Mutations in a minibinder against a bacterial signal transduction protein

A loop arginine is the most distinctive residue of this target site, with a leucine, a glutamate and another arginine from the starting binder gathered around it. The target is a bacterial signal transduction protein containing cAMP-binding and CBS domains, possibly represented here by just one domain. The binder has 79 residues and meets it with two helices. All structures and outcomes below come from computation, and no binding has been measured.

Target sequence: MMRLKEVLESKKGDPVTVLTTATVADAIRAMSERRVGSVMVPYADGSPAGIFTERDVLRLCAEGRTDFANMSIRPCMTCDITTGQPGDTVSETLSTMTAKRFRHMPVVENGKLVGVVSIGDLVKAKLEETAQEAQALREYIHS

Starting binder sequence: SRSERRRRKLDRAVRRFKSYLQRLEELRAAAEEEDEDAAEEDERRRRELESEELRSVRRERQEAQRPFFELLEVLLEQQ

Backbone model:
Amino acid sequence: MMRLKEVLESKKGDPVTVLTTATVADAIRAMSERRVGSVMVPYADGSPAGIFTERDVLRLCAEGRTDFANMSIRPCMTCDITTGQPGDTVSETLSTMTAKRFRHMPVVENGKLVGVVSIGDLVKAKLEETAQEAQALREYIHS
Amino acid sequence: SRSERRRRKLDRAVRRFKSYLQRLEELRAAAEEEDEDAAEEDERRRRELESEELRSVRRERQEAQRPFFELLEVLLEQQ
């Protein structure tokens, strides 16, 4: 049974973040450069203050607010976030994301952000888990 | 005018990304539909159907990533 810790270990690099003093343009640039659908906005102590996602980008565009270089991230980010723990299973996390209709979950350990998983990350992990189970069955049958 | 051209370019990028997100939600909703036949299938067949549905969700999500990053490019150009 695959857990978020293993998903995060298969991902390279630290989570994509911007400071609480950042602008929306900074967040969008980070998203574009790192090819991610979300950025975390941590407090100085590393705990998550908020997240800025694809949904937030769409909301700002719909509101006609696109002067991003002059907009602070804090009033624009999503602050009411659901987080996971490294020990949570991929299946449980997928269920939560589906039920609450969000695509990015910060993973927190001991009050600190340790990563972010996307629905794409979890689907990939689930497909790999299923393939491993099928391979084990094939090896048993042919033994 | 230039302002109108920039607004139309942004509107098209937003619409294109929203369209792909809508398709992803429709695919996810279809995958969540209950199917009495699926509930009666053996464990092997259930796993095969689940895997196919997951591959379909993954394909749609990957297709949605391009329109999103194209939208970000437009937004950054207009800063």
């Amino acid at each position: 049974m695959m857990r978020l810790k293993e998903v995060l270990e298969s991902k390279k690099g630290d989570p994509v973040t911007v400071l609480t003093t950042a602008t929306v343009a900074d967040a969008i640039r980070a998203m574009s450069e790192r090819r991610v659908g979300s950025v975390m906005v941590p407090y100085a102590d590393g705990s998550p203050a908020g997240i800025f996602t694809e949904r937030d980008v769409l909301r700002l565009c719909a509101e006609g607010r696109t002067d991003f270089a002059n907009m602070s991230i804090r009033p624009c980010m999503t602050c009411d976030i659901t987080t996971g723990q490294p020990g949570d299973t991929v299946s449980e996390t997928l269920s939560t994301m589906t039920a609450k209709r969000f695509r990015h979950m910060p993973v927190v350990e001991n009050g600190k952000l340790v990563g972010v998983v996307s629905i794409g990350d979890l689907v990939k992990a689930k497909l790999e888990e299923t393939a491993q189970e099928a391979q084990a069955l094939r090896e048993y049958i042919h033994s | 005018s230039r302002s109108e051209r920039r607004r139309r370019k942004l509107d098209r990028a937003v619409r294109r990304f929203k369209s792909y997100l809508q398709r992803l939600e429709e695919l996810r909703a279809a995958a969540e539909e209950e199917d009495e036949d699926a509930a009666e299938e053996d464990e092997r067949r259930r796993r095969e159907l689940e895997s196919e549905e997951l591959r379909s969700v993954r394909r749609e999500r990957q297709e949605a990533q391009r329109p999103f990053f194209e939208l970000l490019e437009v937004l950054l150009e207009q800063q």

Every mutation is in the binder. Each mutant is built from and compared with the baseline, meaning the best design up to that point.

Mutant 1. Arginine 55 goes to methionine and leucine 75 to glutamine, both in the second helix. Arg55 lies against target Leu127, and Leu75 against target Cys61 and Phe68. Predicted affinity is far lower, and the baseline stays. The mutant has no reliable placement on the target. A polar amide on a nonpolar patch makes Gln75 the likelier cause, though the pair is not separated.

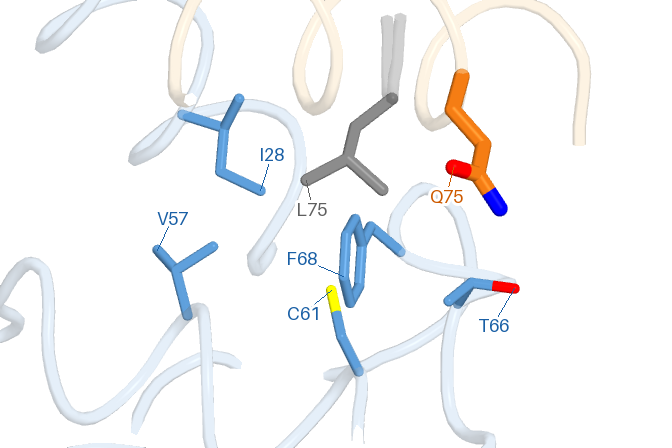
Leucine 75 to glutamine, with the mutant laid onto the earlier pose, showing the old side chain in gray, the new one in orange and target Ile28, Val57, Cys61, Thr66 and Phe68 in blue. Throughout, dashed lines are the polar contacts of just the one model drawn; the text follows the consensus of the predictions, so the two can differ.

Mutant 2. The mutations are glutamate 50 to lysine and glutamine 79 to glutamate. Glu50 only grazes target Lys126, while the terminal Gln79 hydrogen-bonds to the backbone of target Thr66, Phe68 and Ala69 and rests on the Phe68 ring. The modelled interface is essentially unchanged, so neither is kept. Lys50 makes no lasting contact, Glu79 forms a salt bridge with target Arg29, and binder Arg28 gains a hydrogen bond to the backbone of target Phe102. These gains may offset the lost bonds.

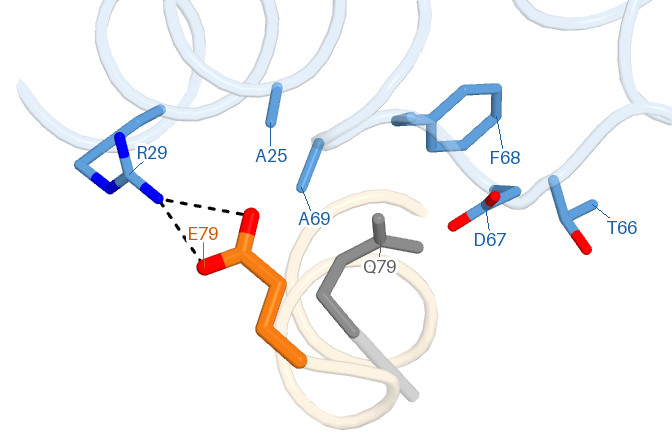
Glutamine 79 to glutamate, with target Arg29, Thr66, Phe68 and Ala69.

Mutant 3. Leucine 54 to lysine replaces a second-helix residue that sits on target Val123 and Leu127. Predicted affinity holds level, and the leucine stays. Lys54 has no persistent contact, which suggests that this packing contributes little in the starting design.

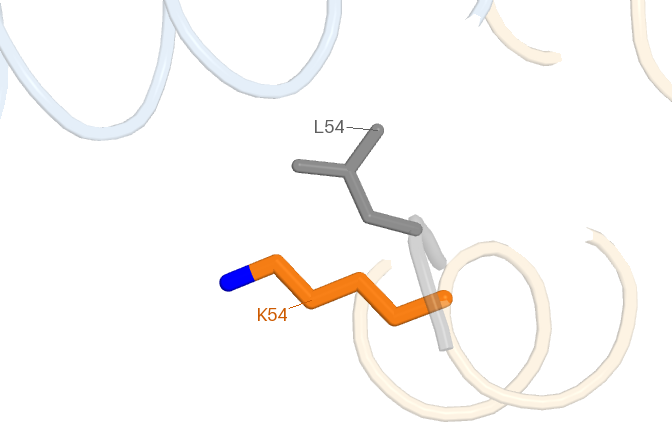
Leucine 54 to lysine, with the old binder laid onto the new pose and no target residue near enough to draw.

Mutant 4. Leucine 72 to tyrosine alters a side chain nestled among target Ile28, Met31, Ser32 and Val57. The modelled interface deteriorates sharply, and the mutant is dropped. No dependable complex emerges. A rigid ring with a polar tip is probably a poor match for this mostly nonpolar pocket.

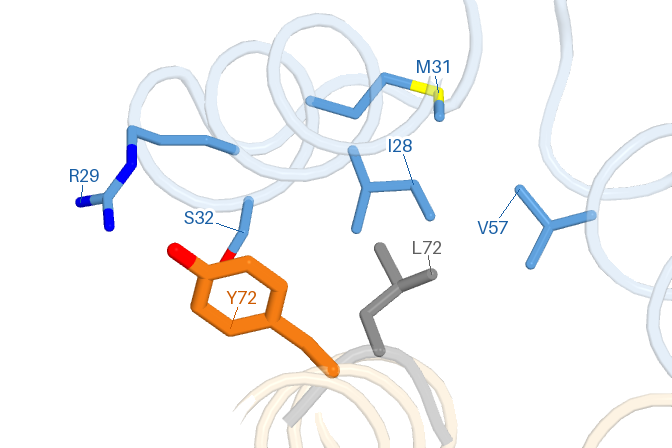
Leucine 72 to tyrosine, with target Ile28, Met31, Ser32 and Val57.

Mutant 5. Leucine 75 to phenylalanine returns to the contact with target Cys61 and Phe68. Predicted affinity is lower, leaving the baseline in place. The binding geometry becomes uncertain. Since both a polar replacement in mutant 1 and a larger hydrophobic one here accompany losses, the site seems to need leucine's shape as well as its nonpolar character.

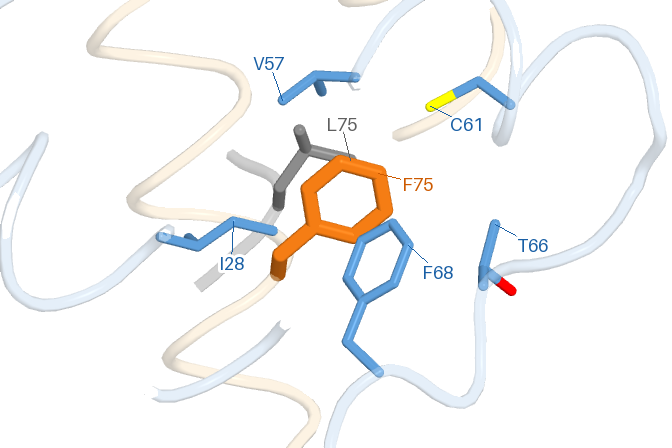
Leucine 75 to phenylalanine, with target Val57, Cys61 and Phe68.

Mutant 6. Arginine 47 to leucine is paired with arginine 55 to glutamine. In the second helix, Arg47 brushes target Glu133 and Arg55 leans on target Leu127. There is no real change in predicted affinity, and neither mutation is adopted. Leu47 settles against target Thr130 and Glu133, and Gln55 retains the Leu127 contact. Position 55 apparently does not need its charge, which adds to the suspicion on Gln75 in mutant 1.

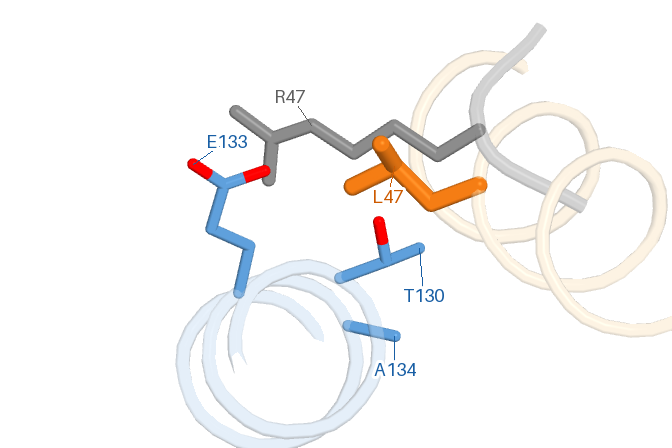
Arginine 47 to leucine, with target Thr130, Glu133 and Ala134.

Mutant 7. Leucine 10 becomes proline and phenylalanine 69 becomes glutamine. Leu10, in the first helix, is marginally in touch with target Cys61 and Thr66, while Phe69, in the second, lies on target Arg35 and Val36. The modelled interface deteriorates, and both are discarded. The binder's position is no longer well defined. Proline could disrupt the helix and glutamine removes a broad packing surface, so either may be responsible.

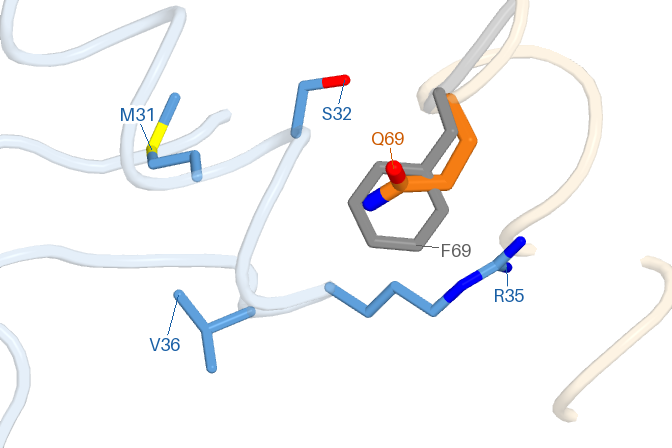
Phenylalanine 69 to glutamine, with target Met31, Ser32, Arg35 and Val36.

Mutant 8. This combines arginine 28 to glycine with phenylalanine 68 to glutamate. Binder Arg28 reaches from the first helix to target Thr98, and binder Phe68 covers target Met31, Glu54 and Val57. With predicted affinity lower, the baseline stands. The mutant has no trustworthy pose. Glycine removes a side chain and weakens helices, while Glu68 would bring a negative charge beside target Glu54, and their shares of the loss are unknown.

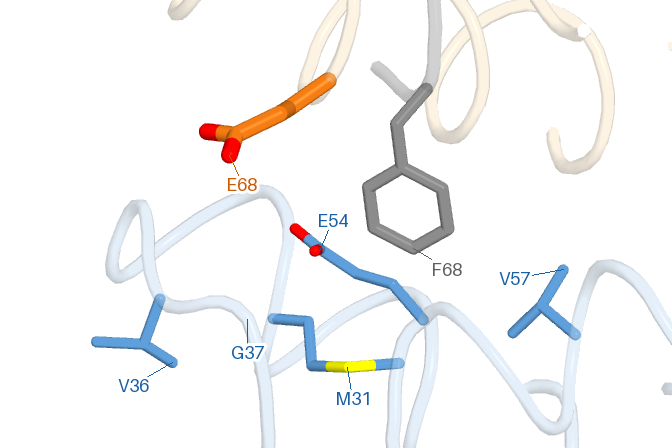
Phenylalanine 68 to glutamate, with target Met31, Glu54 and Val57.

Mutant 9. The changes are arginine 47 to lysine and leucine 76 to tyrosine. Arg47 skims target Glu133, and Leu76, at the end of the second helix, rests on target Ile28 and Arg29. The modelled interface deteriorates, so the pair is rejected. The complex cannot be placed with confidence. Lysine preserves the charge at a position that accepted leucine in mutant 6, making the bulk of Tyr76 the more plausible problem.

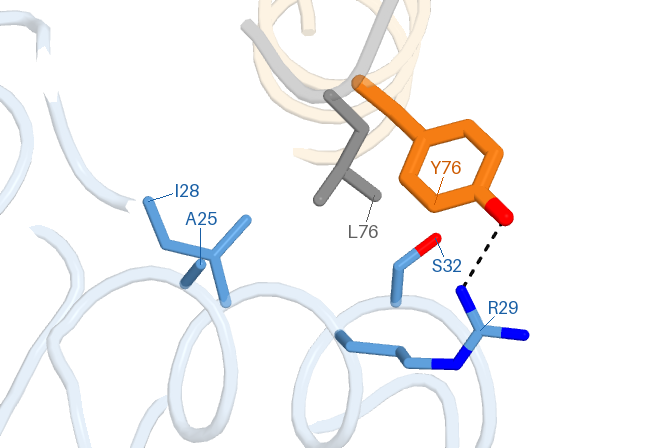
Leucine 76 to tyrosine, with target Ala25, Ile28, Arg29 and Ser32.

Mutant 10. Serine 51 to alanine changes a second-helix residue that just reaches target Leu127 and Thr130. Predicted affinity stays about where it was, and the mutation is not retained. Ala51 makes no regular contact, so the serine hydroxyl seems to add little.

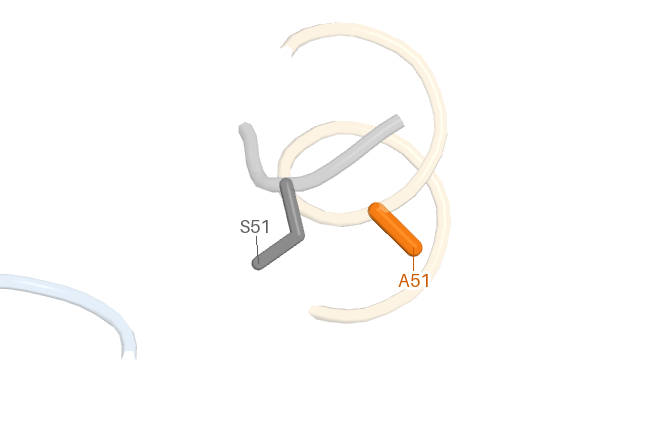
Serine 51 to alanine, with the old binder laid onto the new pose and no target residue within drawing range.

Mutant 11. Phenylalanine 69 to lysine replaces the ring lying across target Arg35 and Val36. Predicted affinity is much lower, and the phenylalanine stays. No convincing bound arrangement appears. Losing the flat nonpolar surface probably hurts here as in mutant 7, and a positive charge next to target Arg35 may add to the cost.

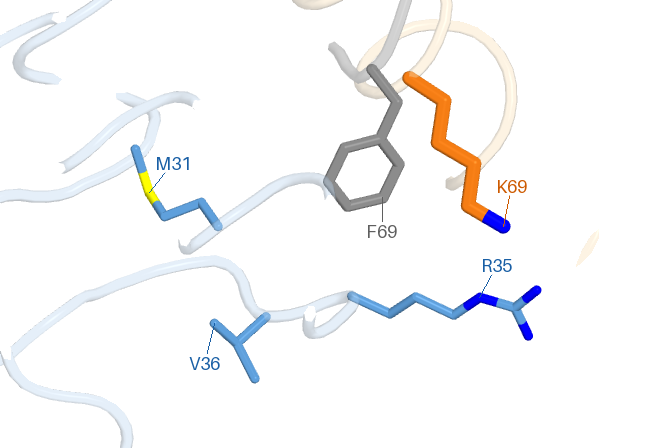
Phenylalanine 69 to lysine, with target Met31, Arg35 and Val36.

Mutant 12. Serine 51 to isoleucine revisits the glancing contact with target Leu127 and Thr130. The modelled interface improves, and this becomes the baseline. Ile51 presses against target Thr130, although binder Arg28 loses its packing with target Thr98. The larger nonpolar side chain likely fills a gap that serine and alanine are too short to span.

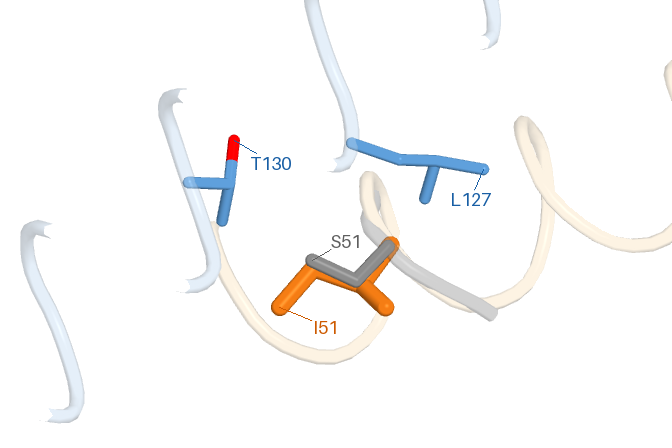
Serine 51 to isoleucine, with target Leu127 and Thr130.

Mutant 13. In the first helix, glutamate 25 goes to aspartate and alanine 31 to tyrosine. Glu25, salt-bridged to target Arg101 and Arg103 in the starting design, only grazes Arg103 in this baseline, and Ala31 has no consistent contact. Predicted affinity is higher, and both mutations are carried forward. Asp25 forms a salt bridge with target Arg103, while Tyr31 lightly touches target Lys126. Binder Arg28 regains target Thr98 and hydrogen-bonds to the backbone of target Phe102, binder Glu32 also meets Thr98, and binder Arg61 no longer crowds the like-charged Arg103. The shorter acid may seat this region better, but its effect is not isolated from the tyrosine's.

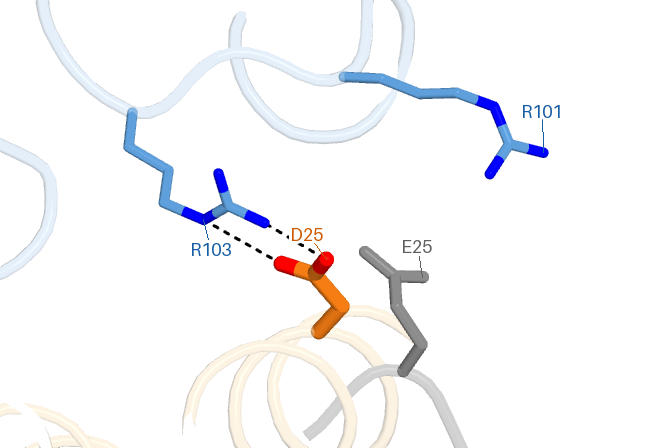
Glutamate 25 to aspartate, with target Arg101 and Arg103.

Mutant 14. Arginine 28 to asparagine comes with arginine 58 to glutamate. Arg28 contacts target Thr98 and Ile119 and bonds to the Phe102 backbone, despite the nearby charge of target Arg103, and Arg58 lies along target Lys124. The modelled interface deteriorates, and the baseline is retained. Asn28 keeps only Ile119, and Glu58 merely brushes target Gly120, Val123 and Lys124. Binder Arg61 picks up target Gly120 but loses a salt bridge to target Glu54. Arginine's reach at position 28 may matter, consistent with mutant 8, though neither tests it alone.

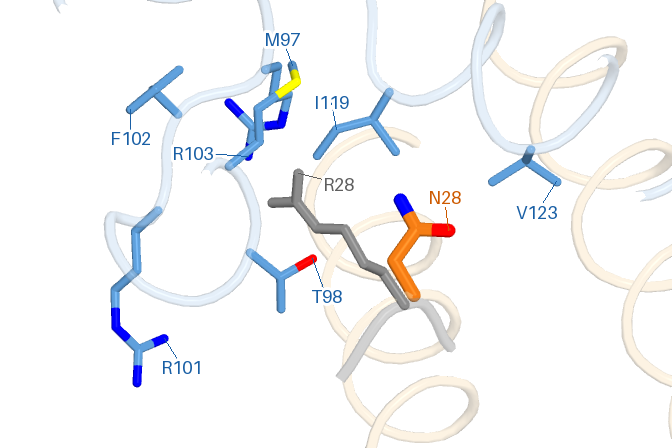
Arginine 28 to asparagine, with target Thr98, Phe102, Arg103 and Ile119.

Mutant 15. Leucine 72 to alanine shortens the side chain held by target Ile28, Met31, Ser32 and Val57. The result is a far lower predicted affinity, and leucine remains. The mutant finds no dependable pose. Alanine presumably leaves the pocket unfilled, and together with the tyrosine result this points to a narrow size requirement.

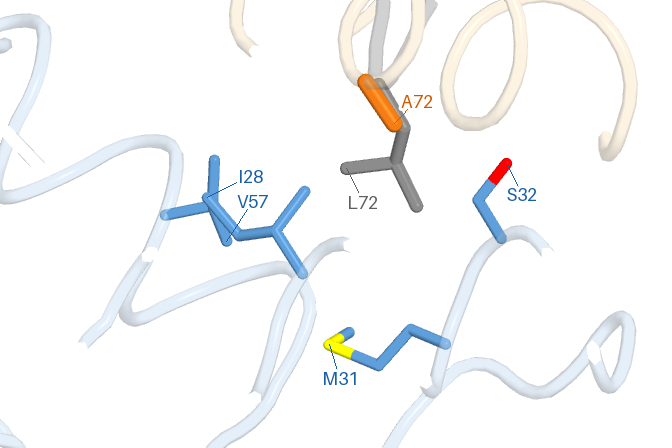
Leucine 72 to alanine, with target Ile28, Met31, Ser32 and Val57.

Mutant 16. Alanine 29 changes to glutamate and arginine 44 to glycine. Ala29, in the first helix, scarcely reaches target Thr98, and Arg44, in the second, rests on target Leu137. The modelled interface improves greatly, making this the new baseline. Glu29 forms a salt bridge with target Arg101, Gly44 has no stable contact, and binder Leu76 slips off target Arg29. The new charge pair is the most evident explanation, although removing Arg44 from the vicinity of target Arg138 could also help.

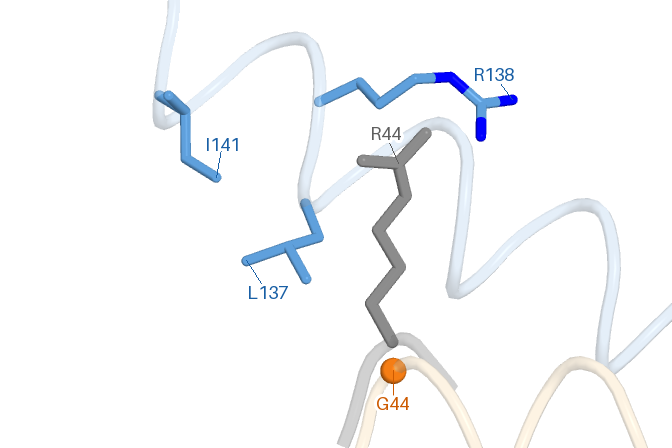
Arginine 44 to glycine, with target Leu137, Arg138 and Ile141.

Mutant 17. Glutamate 52 to alanine accompanies arginine 61 to isoleucine, both in the second helix. Glu52 has no sustained contact, while Arg61 pairs with target Glu54 and lies against target Ile119. Predicted affinity is comparable, so neither is taken up. Ala52 also stays clear of the target, and Ile61 spreads over target Ile119, Gly120 and Val123. Binder Leu76 recovers target Arg29 as binder Leu54 loses Val123. Nonpolar packing seems to make up for the missing salt bridge.

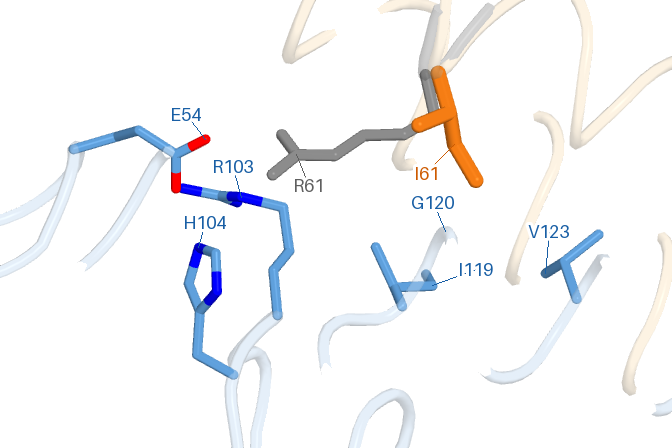
Arginine 61 to isoleucine, with target Glu54, Ile119, Gly120 and Val123.

Mutant 18. Leucine 24 to serine affects a first-helix residue now only lightly touching target Arg103. Predicted affinity is lower, and the mutation is set aside. Ser24 has no steady contact. Binder Arg28 trades its hydrogen bond to the target Phe102 backbone for one to Thr98, binder Glu32 loses packing on target Ser95, and binder Arg61 comes near target Arg103 again, while binder Leu76 regains target Arg29. Leu24 may matter chiefly by holding its neighbours in position.

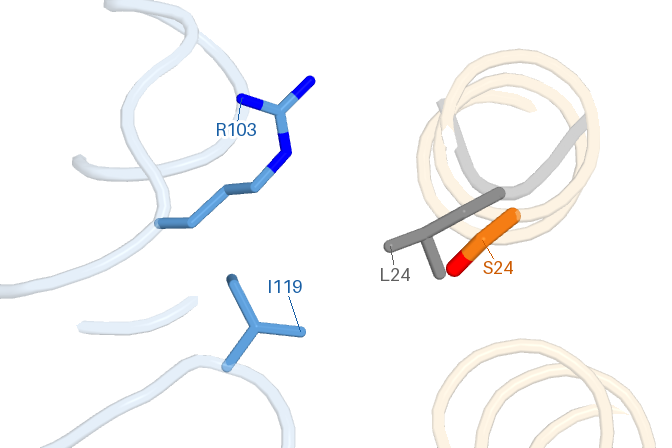
Leucine 24 to serine, with target Arg103 and Ile119.

Mutant 19. The mutations are aspartate 25 to asparagine and phenylalanine 68 to leucine. Asp25 is salt-bridged to target Arg103, and binder Phe68 sits on target Met31 and Glu54. The modelled interface deteriorates severely, and both are rejected. Asn25 only brushes Arg103, and Leu68 makes faint contact with target Val36, Gly37 and Glu54. Binder Arg28 loses its bond to the target Phe102 backbone and binder Glu32 its hold on target Ser95, though binder Leu76 again meets target Arg29. Losing the charge and losing the ring could each contribute.

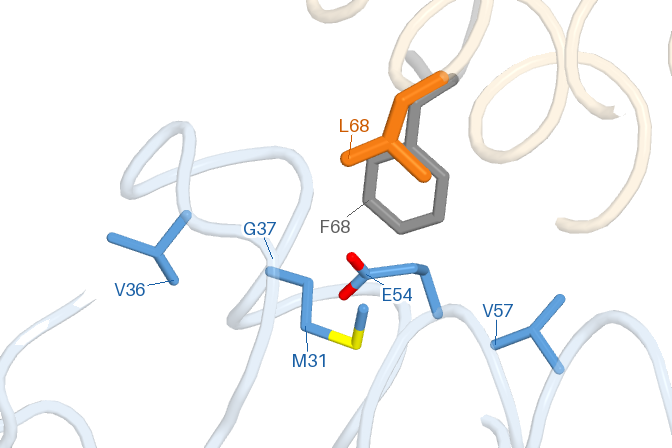
Phenylalanine 68 to leucine, with target Met31, Val36, Gly37 and Glu54.

The best design is mutant 16, with a confidently modelled interface and far higher predicted affinity than the start. It carries glutamate 25 to aspartate, alanine 29 to glutamate, alanine 31 to tyrosine, arginine 44 to glycine and serine 51 to isoleucine.

Final binder sequence: SRSERRRRKLDRAVRRFKSYLQRLDELREAYEEEDEDAAEEDEGRRRELEIEELRSVRRERQEAQRPFFELLEVLLEQQ

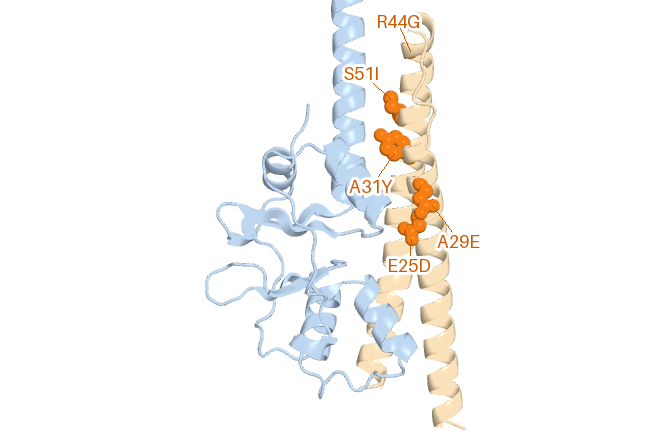
The final complex, with the target in pale blue, the binder in pale orange and the side chains that differ from the start as orange spheres.

The predictions favor a closely fitted hydrophobic cluster at the end of the binder's second helix. Leu72 belongs among target Ile28, Met31, Ser32 and Val57, Leu75 against target Cys61 and Phe68, and an aromatic ring at 69 over target Arg35 and Val36. Single mutations support each of these, while the case for binder Phe68 and Leu76 rests on paired changes. Farther along the same helix, a sizeable nonpolar side chain at 51 suits target Leu127 and Thr130.

On the first helix, the predictions favor acids facing the target's basic loop, with Asp25 opposite Arg103 and Glu29 opposite Arg101, although each arrived with a second mutation. They also favor keeping binder Leu24 and probably Arg28, which reaches the backbone of target Met97 and Phe102 in the final model. Binder positions 47, 50, 52, 54, 55, 61 and 79 appear more forgiving. The changes to avoid are polar or charged side chains in the hydrophobic cluster, resizing its leucines, and probably shrinking the ring at 68 or neutralizing the acid at 25.